The target was an antibiotic biosynthesis monooxygenase-like protein from Sphingomonadales.

Target sequence: MSYTVFATIPVKKEHMDAACNAVAAIVPATRGEEGCIAFEPRRAADGSSTIMIFEEWADRDAFDFHHAQDYTKDVFAKYENWLQSAPELVEVKALEG

Starting nanobody, numbered sequentially along the chain: QWQLVESGGGLVQAGGSLRLSCTASGFFSGALLVAWYRQTAGNEREWVAFILRSDFKGYAKSVKGRFTISRDNAKNTVYLQMNSLKPEDTAVYYCATYLADEDNGVTKPYWGQGTPVTVSS

All structures and binding effects described here were computed, not measured.

The first candidate carried L33F, L52V and Y59F, a set predicted to be severely damaging relative to the starting design, which remained the incumbent. The binder's Leu33 had rested on target Pro87 and Leu89, and its Leu52 on target His67 and Phe76. Enlarging one leucine while shrinking the other may have spoiled the hydrophobic fit, but the mutant could not be placed reliably.

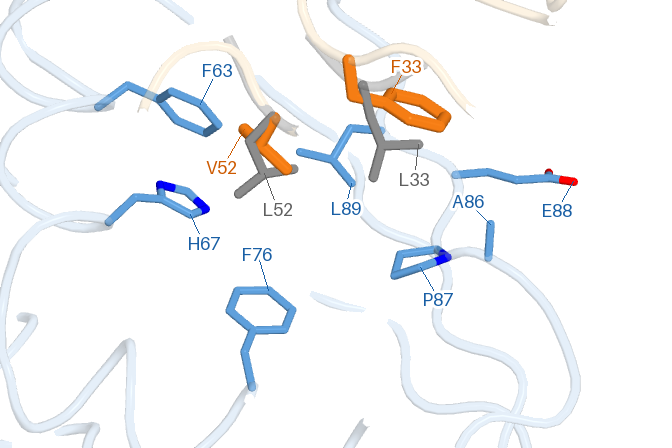
L33F and L52V, with old side chains gray, new ones orange and target residues, including Phe76, Pro87 and Leu89, blue. Only one of the repeated predictions is pictured each time, with dashes for its possible hydrogen bonds; the description keeps to bonds found in a majority of the models.

F50W, R53N and Y59N together were also predicted to be highly damaging. In the incumbent, Phe50 lay against target Phe76, Ala86 and Pro87, while Arg53 formed a salt bridge with target Asp64. Tryptophan needs more room and asparagine has no charge, although without a trustworthy complex neither could be singled out.

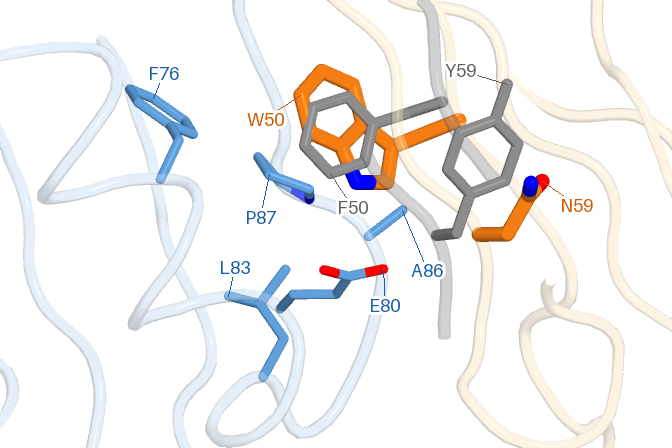
F50W and Y59N beside target Phe76, Glu80, Ala86 and Pro87.

For L33E, G58K and T107W, the predicted effect was severely damaging, and the binding geometry was uncertain. Glutamate put a charge where the binder's Leu33 had met a nonpolar surface. Tryptophan replaced the binder's compact Thr107, which had touched target Val90 and hydrogen-bonded to the backbone of target Glu91.

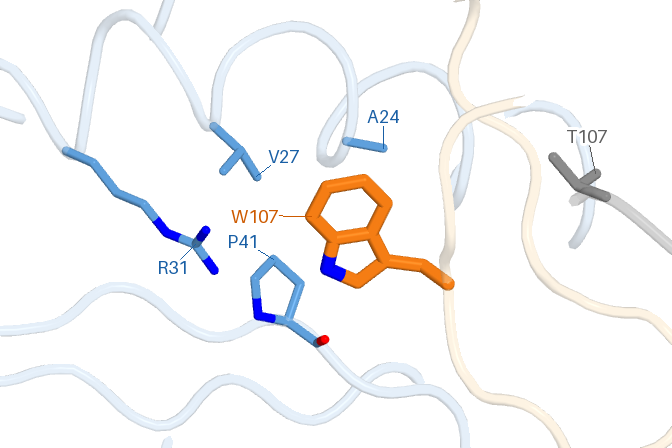
T107W with target Ala24, Val27, Arg31 and Pro41, the old binder overlaid on the new pose.

Combining F50E, S54K and Y59F was predicted to be strongly damaging and gave no dependable pose. The target's Phe76, Ala86 and Pro87 offered no charge partner for a glutamate at binder position 50. That cost plausibly outweighed any attraction between the new lysine and target Asp64, which the serine had contacted.

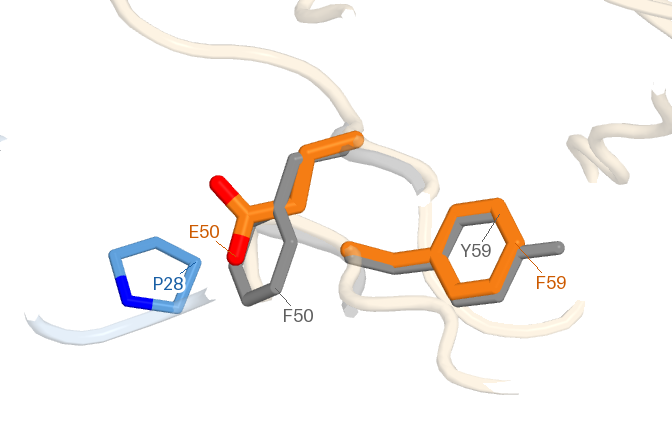
F50E and Y59F with target Pro28, the old binder overlaid on the new pose.

A candidate with L52F, G58R and Y59S was predicted to be damaging. Its Phe52 kept the leucine's contacts and added target Phe63 and Leu89, while its Arg58 formed a salt bridge with target Glu80 and a hydrogen bond to the backbone of target Lys73. However, binder position 59 lost its backbone hydrogen bond to Glu80, and binder Tyr37 no longer packed against target Ala86. New contacts alone did not make a better design.

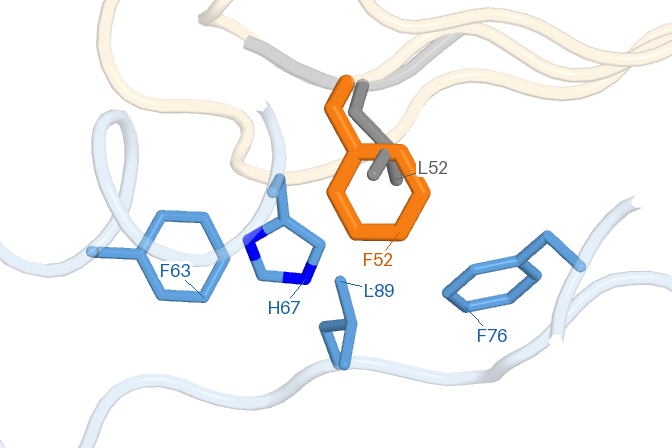
L52F among target Phe63, His67, Phe76 and Leu89.

The pair L33Y and S54N was predicted to be severely damaging, leaving the binder's placement unresolved. Like phenylalanine earlier, tyrosine may have been too bulky for the space beside target Pro87 and Leu89, though the mutation next to target Asp64 could also have contributed.

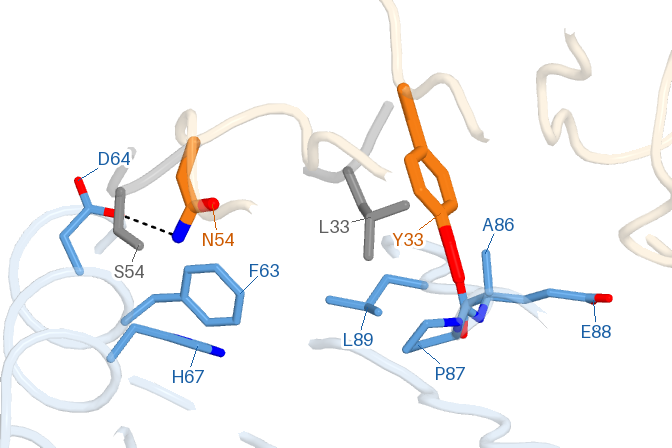
L33Y and S54N near target Asp64, His67, Pro87 and Leu89.

F50L, R53H and F56L were predicted to be highly damaging as a group. The binder's Phe50 and Phe56 had both leaned on target Phe76, so this candidate removed both rings along with the arginine that paired with target Asp64. No credible complex emerged to show which loss mattered most.

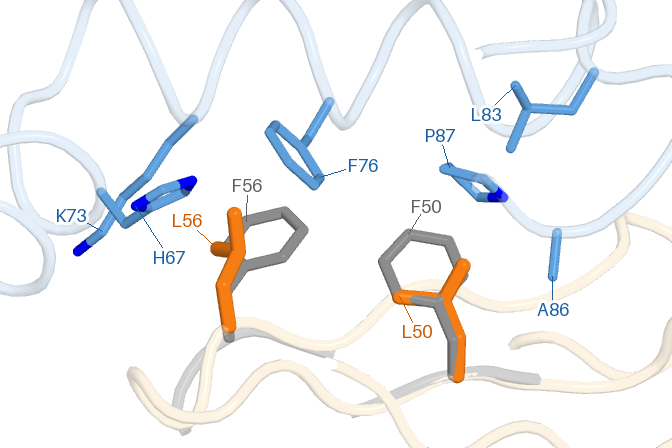
F56L and F50L around target Lys73, Phe76, Ala86 and Pro87.

With R53D and Y98N, the computed effect was again severely damaging, and no pose could be trusted. The binder's Arg53 had sat near the like charge of target Arg60, but reversing its charge probably traded that repulsion for another with target Asp64 and forfeited the salt bridge. Y98N also removed a side chain that had lain against target Glu88 and Val90 and hydrogen-bonded to the former.

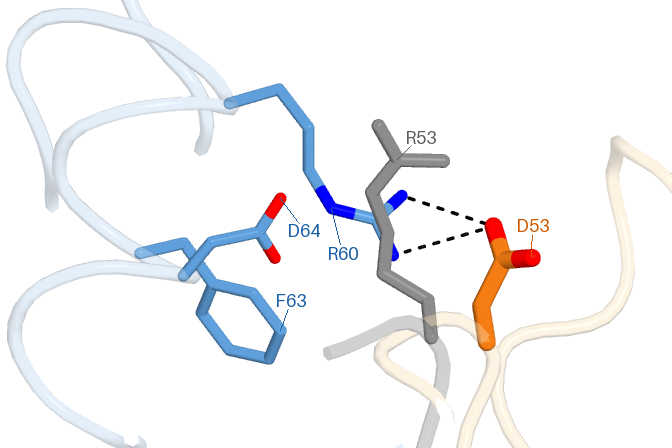
R53D beside target Arg60, Phe63 and Asp64.

Y59N with T107N was predicted to be strongly damaging and yielded no reliable model. Asparagine lacks the methyl group with which the binder's Thr107 may have met target Val90. The binder's Tyr59 had bonded to target Glu80 through its backbone, so that contact did not explain any need for tyrosine.

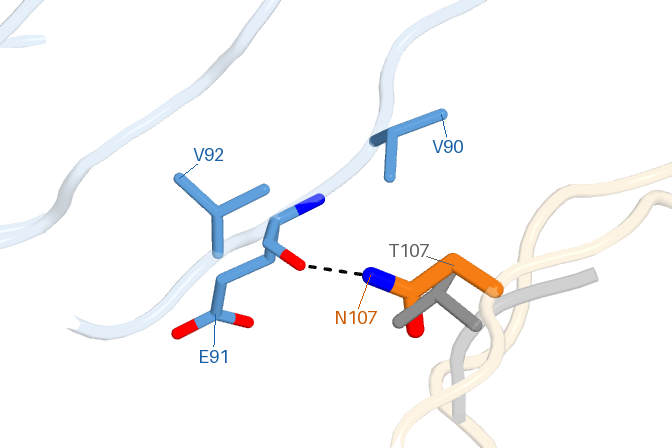
T107N alongside target Val90, Glu91 and Val92.

F50Y and Y59F, which added one hydroxyl and removed another, were predicted to be severely damaging. The new hydroxyl may have fitted poorly against target Phe76, Ala86 and Pro87. The geometry was too uncertain to check this, and Y59F had appeared in other strongly damaging candidates.

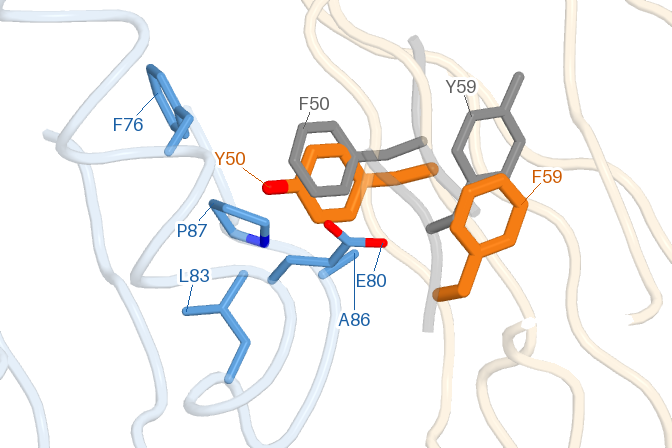
F50Y and Y59F near target Phe76, Glu80, Leu83 and Pro87.

Introducing F50R and S54N was predicted to be highly damaging, with no convincing binding mode. A charged, flexible arginine was probably a poor substitute for the ring that had covered the hydrophobic patch around target Phe76 and Pro87. The starting design was still the incumbent.

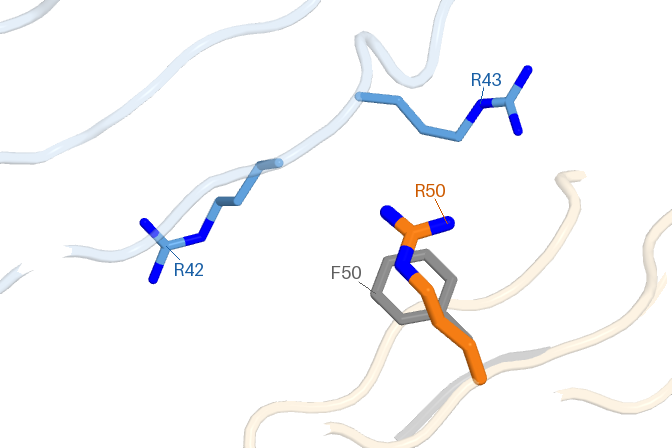
F50R with target Arg42 and Arg43, the old binder overlaid on the new pose.

The pair L52I and Y98T was predicted to be advantageous, and this candidate became the incumbent. Its Ile52 kept target Phe76 and exchanged His67 for Phe63 and Leu89, suggesting that isoleucine's branching suited this nonpolar cluster. Its Thr98 still met target Glu88 and Val90, without the tyrosine's hydrogen bond. Binder Leu32 traded target Phe63 for Val90, and binder Thr107 lost its bond to the backbone of target Glu91. Packing may have mattered more than these hydrogen bonds, but neither mutation was tested alone.

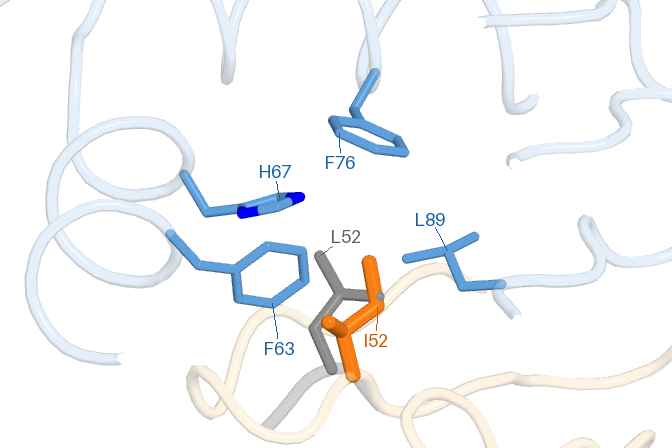
L52I among target Phe63, His67, Phe76 and Leu89.

Adding S54L and G58L was predicted to be advantageous, and both were carried forward. Where glycine had only grazed target Glu80, the binder's Leu58 lay against both Glu80 and Phe76, plausibly filling unused space. Binder Leu54 made no lasting contact, whereas the serine had touched target Asp64 and His67; the binder's Arg53 and Phe56, respectively, now packed against these. The backbone hydrogen bond from binder Tyr59 to target Glu80 disappeared.

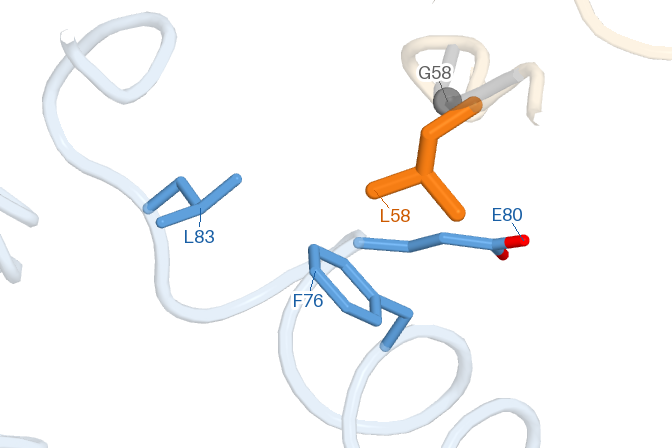
G58L beside target Phe76, Glu80 and Leu83.

L32T and F56L were predicted to be tolerated, leaving the design about level with the incumbent, and were not kept. The binder's Leu32 had by now been contacting target Tyr3, Val5 and Leu89; threonine hydrogen-bonded to Tyr3 and met Phe63 and Leu89. Binder Leu56 retained target His67 and Phe76, suggesting that a ring was dispensable there, although binder Phe50 lost touch with Phe76.

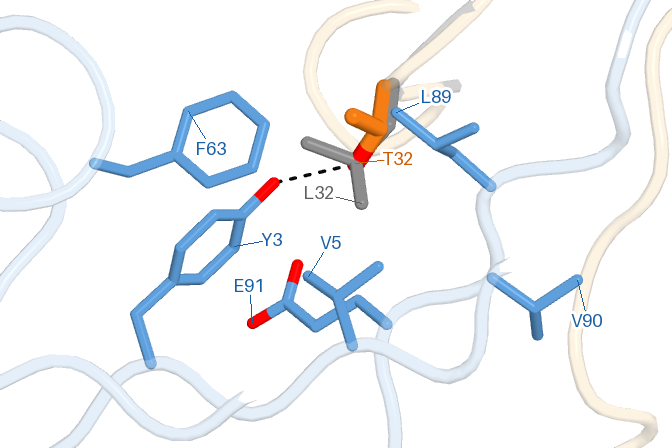
L32T near target Tyr3, Val5, Phe63 and Leu89.

A candidate carrying L32V, A100T and N104T was predicted to be advantageous and replaced the incumbent. Its Val32 kept target Leu89 and swapped Tyr3 and Val5 for Phe63 and Glu91, while its Arg53 picked up target Tyr3. Binder Thr100 only brushed target Val90 and Glu91, and binder Thr104 made no persistent contact. The contacts changed most at position 32, but an indirect effect of the two CDR3 threonines could not be excluded.

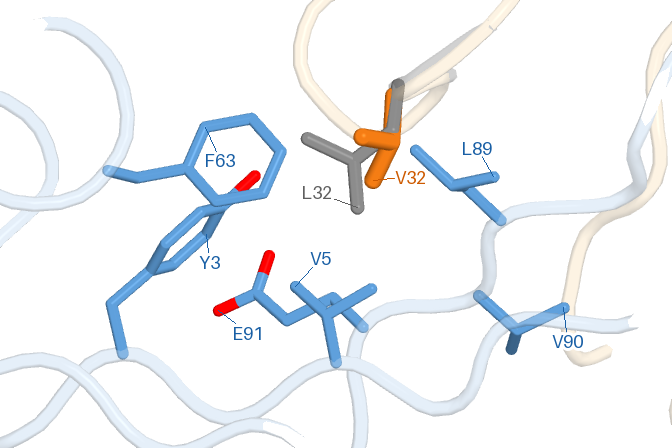
L32V near target Tyr3, Val5, Phe63, Leu89 and Glu91.

L33T with L58V was predicted to be tolerated, with no clear gain, so the incumbent stayed. The binder's Thr33 scarcely reached target Pro87 and Leu89, and its Val58 held target Phe76 but not Glu80. The contacts did not explain why this thinner packing cost so little.

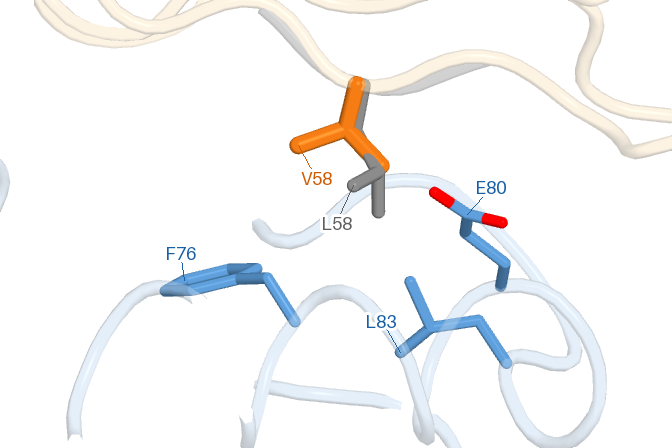
L58V beside target Phe76, Glu80 and Leu83.

Together, V32I, I52L and T98N were predicted to be damaging and were dropped. The binder's Ile32 added target Val5 and Val90, but its Leu52 lost target Phe76 and Leu89 while regaining His67, and its Asn98 lost target Glu88. This was consistent with a preference for isoleucine at binder position 52, threonine at 98, or both.

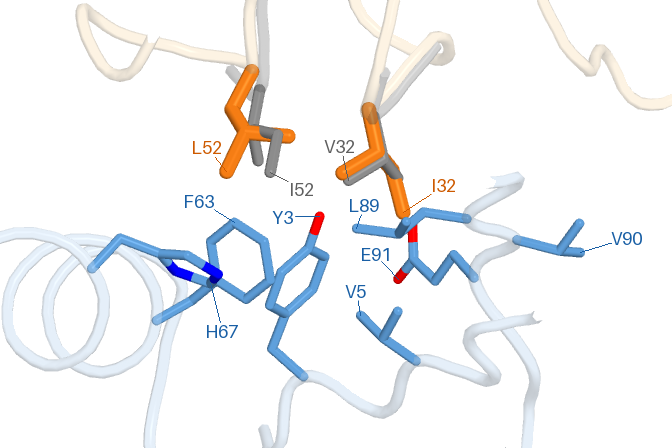
V32I and I52L with target Val5, Phe63, His67, Leu89 and Val90.

V32I paired with K108R was predicted to be tolerated, an essentially neutral result that left the incumbent in place. The binder's Ile32 again added target Val5 and Val90, while its residue 108 had no stable contact before or after. The preceding candidate's decline therefore more likely came from I52L or T98N.

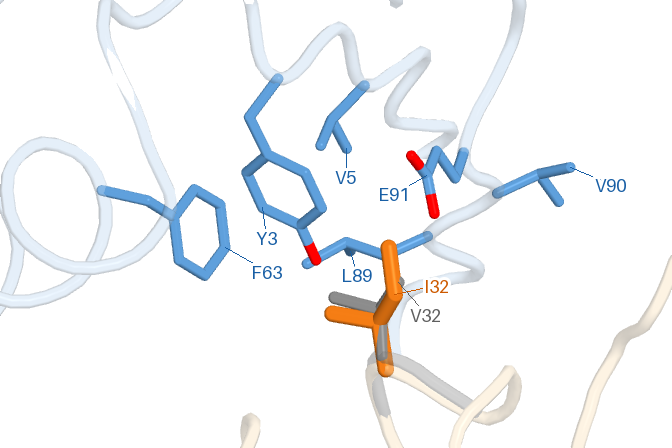
V32I near target Val5, Phe63, Leu89, Val90 and Glu91.

The best design overall carried L32V, L52I, S54L, G58L, Y98T, A100T and N104T, a combination predicted to be strongly advantageous over the start, with a confidently modelled interface.

Final sequence: QWQLVESGGGLVQAGGSLRLSCTASGFFSGAVLVAWYRQTAGNEREWVAFIIRLDFKLYAKSVKGRFTISRDNAKNTVYLQMNSLKPEDTAVYYCATTLTDEDTGVTKPYWGQGTPVTVSS

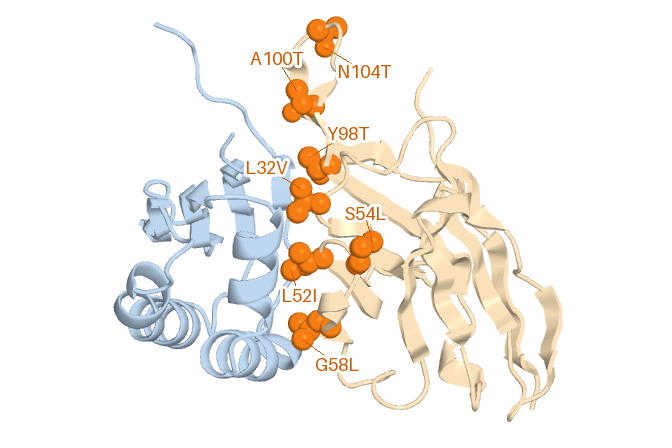
The whole final complex, with the target pale blue, the binder pale orange and side chains that differ from the start as orange spheres.

The predictions favored a closely fitted hydrophobic surface over the target's Phe63, Phe76, Pro87 and Leu89. On the binder, this meant phenylalanine at 50, isoleucine at 52, leucine or valine at 58, and phenylalanine or leucine at 56. Medium or small side chains suited CDR1, with valine or isoleucine at 32 and leucine or threonine at 33, while threonines at 98 and 107 lay along the target strand around Val90. The binder's Arg53 and Lys64 supplied salt bridges to target Asp64 and Glu80, and its Tyr37 and Trp47 covered the target loop around Ser85, although framework positions 37, 47 and 64 were never varied.

The predictions disfavored candidates that replaced the binder's Phe50, Arg53, Tyr59 or Thr107, as well as those with an aromatic or acidic residue at 33, a positive charge at 58 or asparagine at 98. All of these mutations came in combinations, so each warning was an inference, with Phe50 challenged by the widest range of replacements.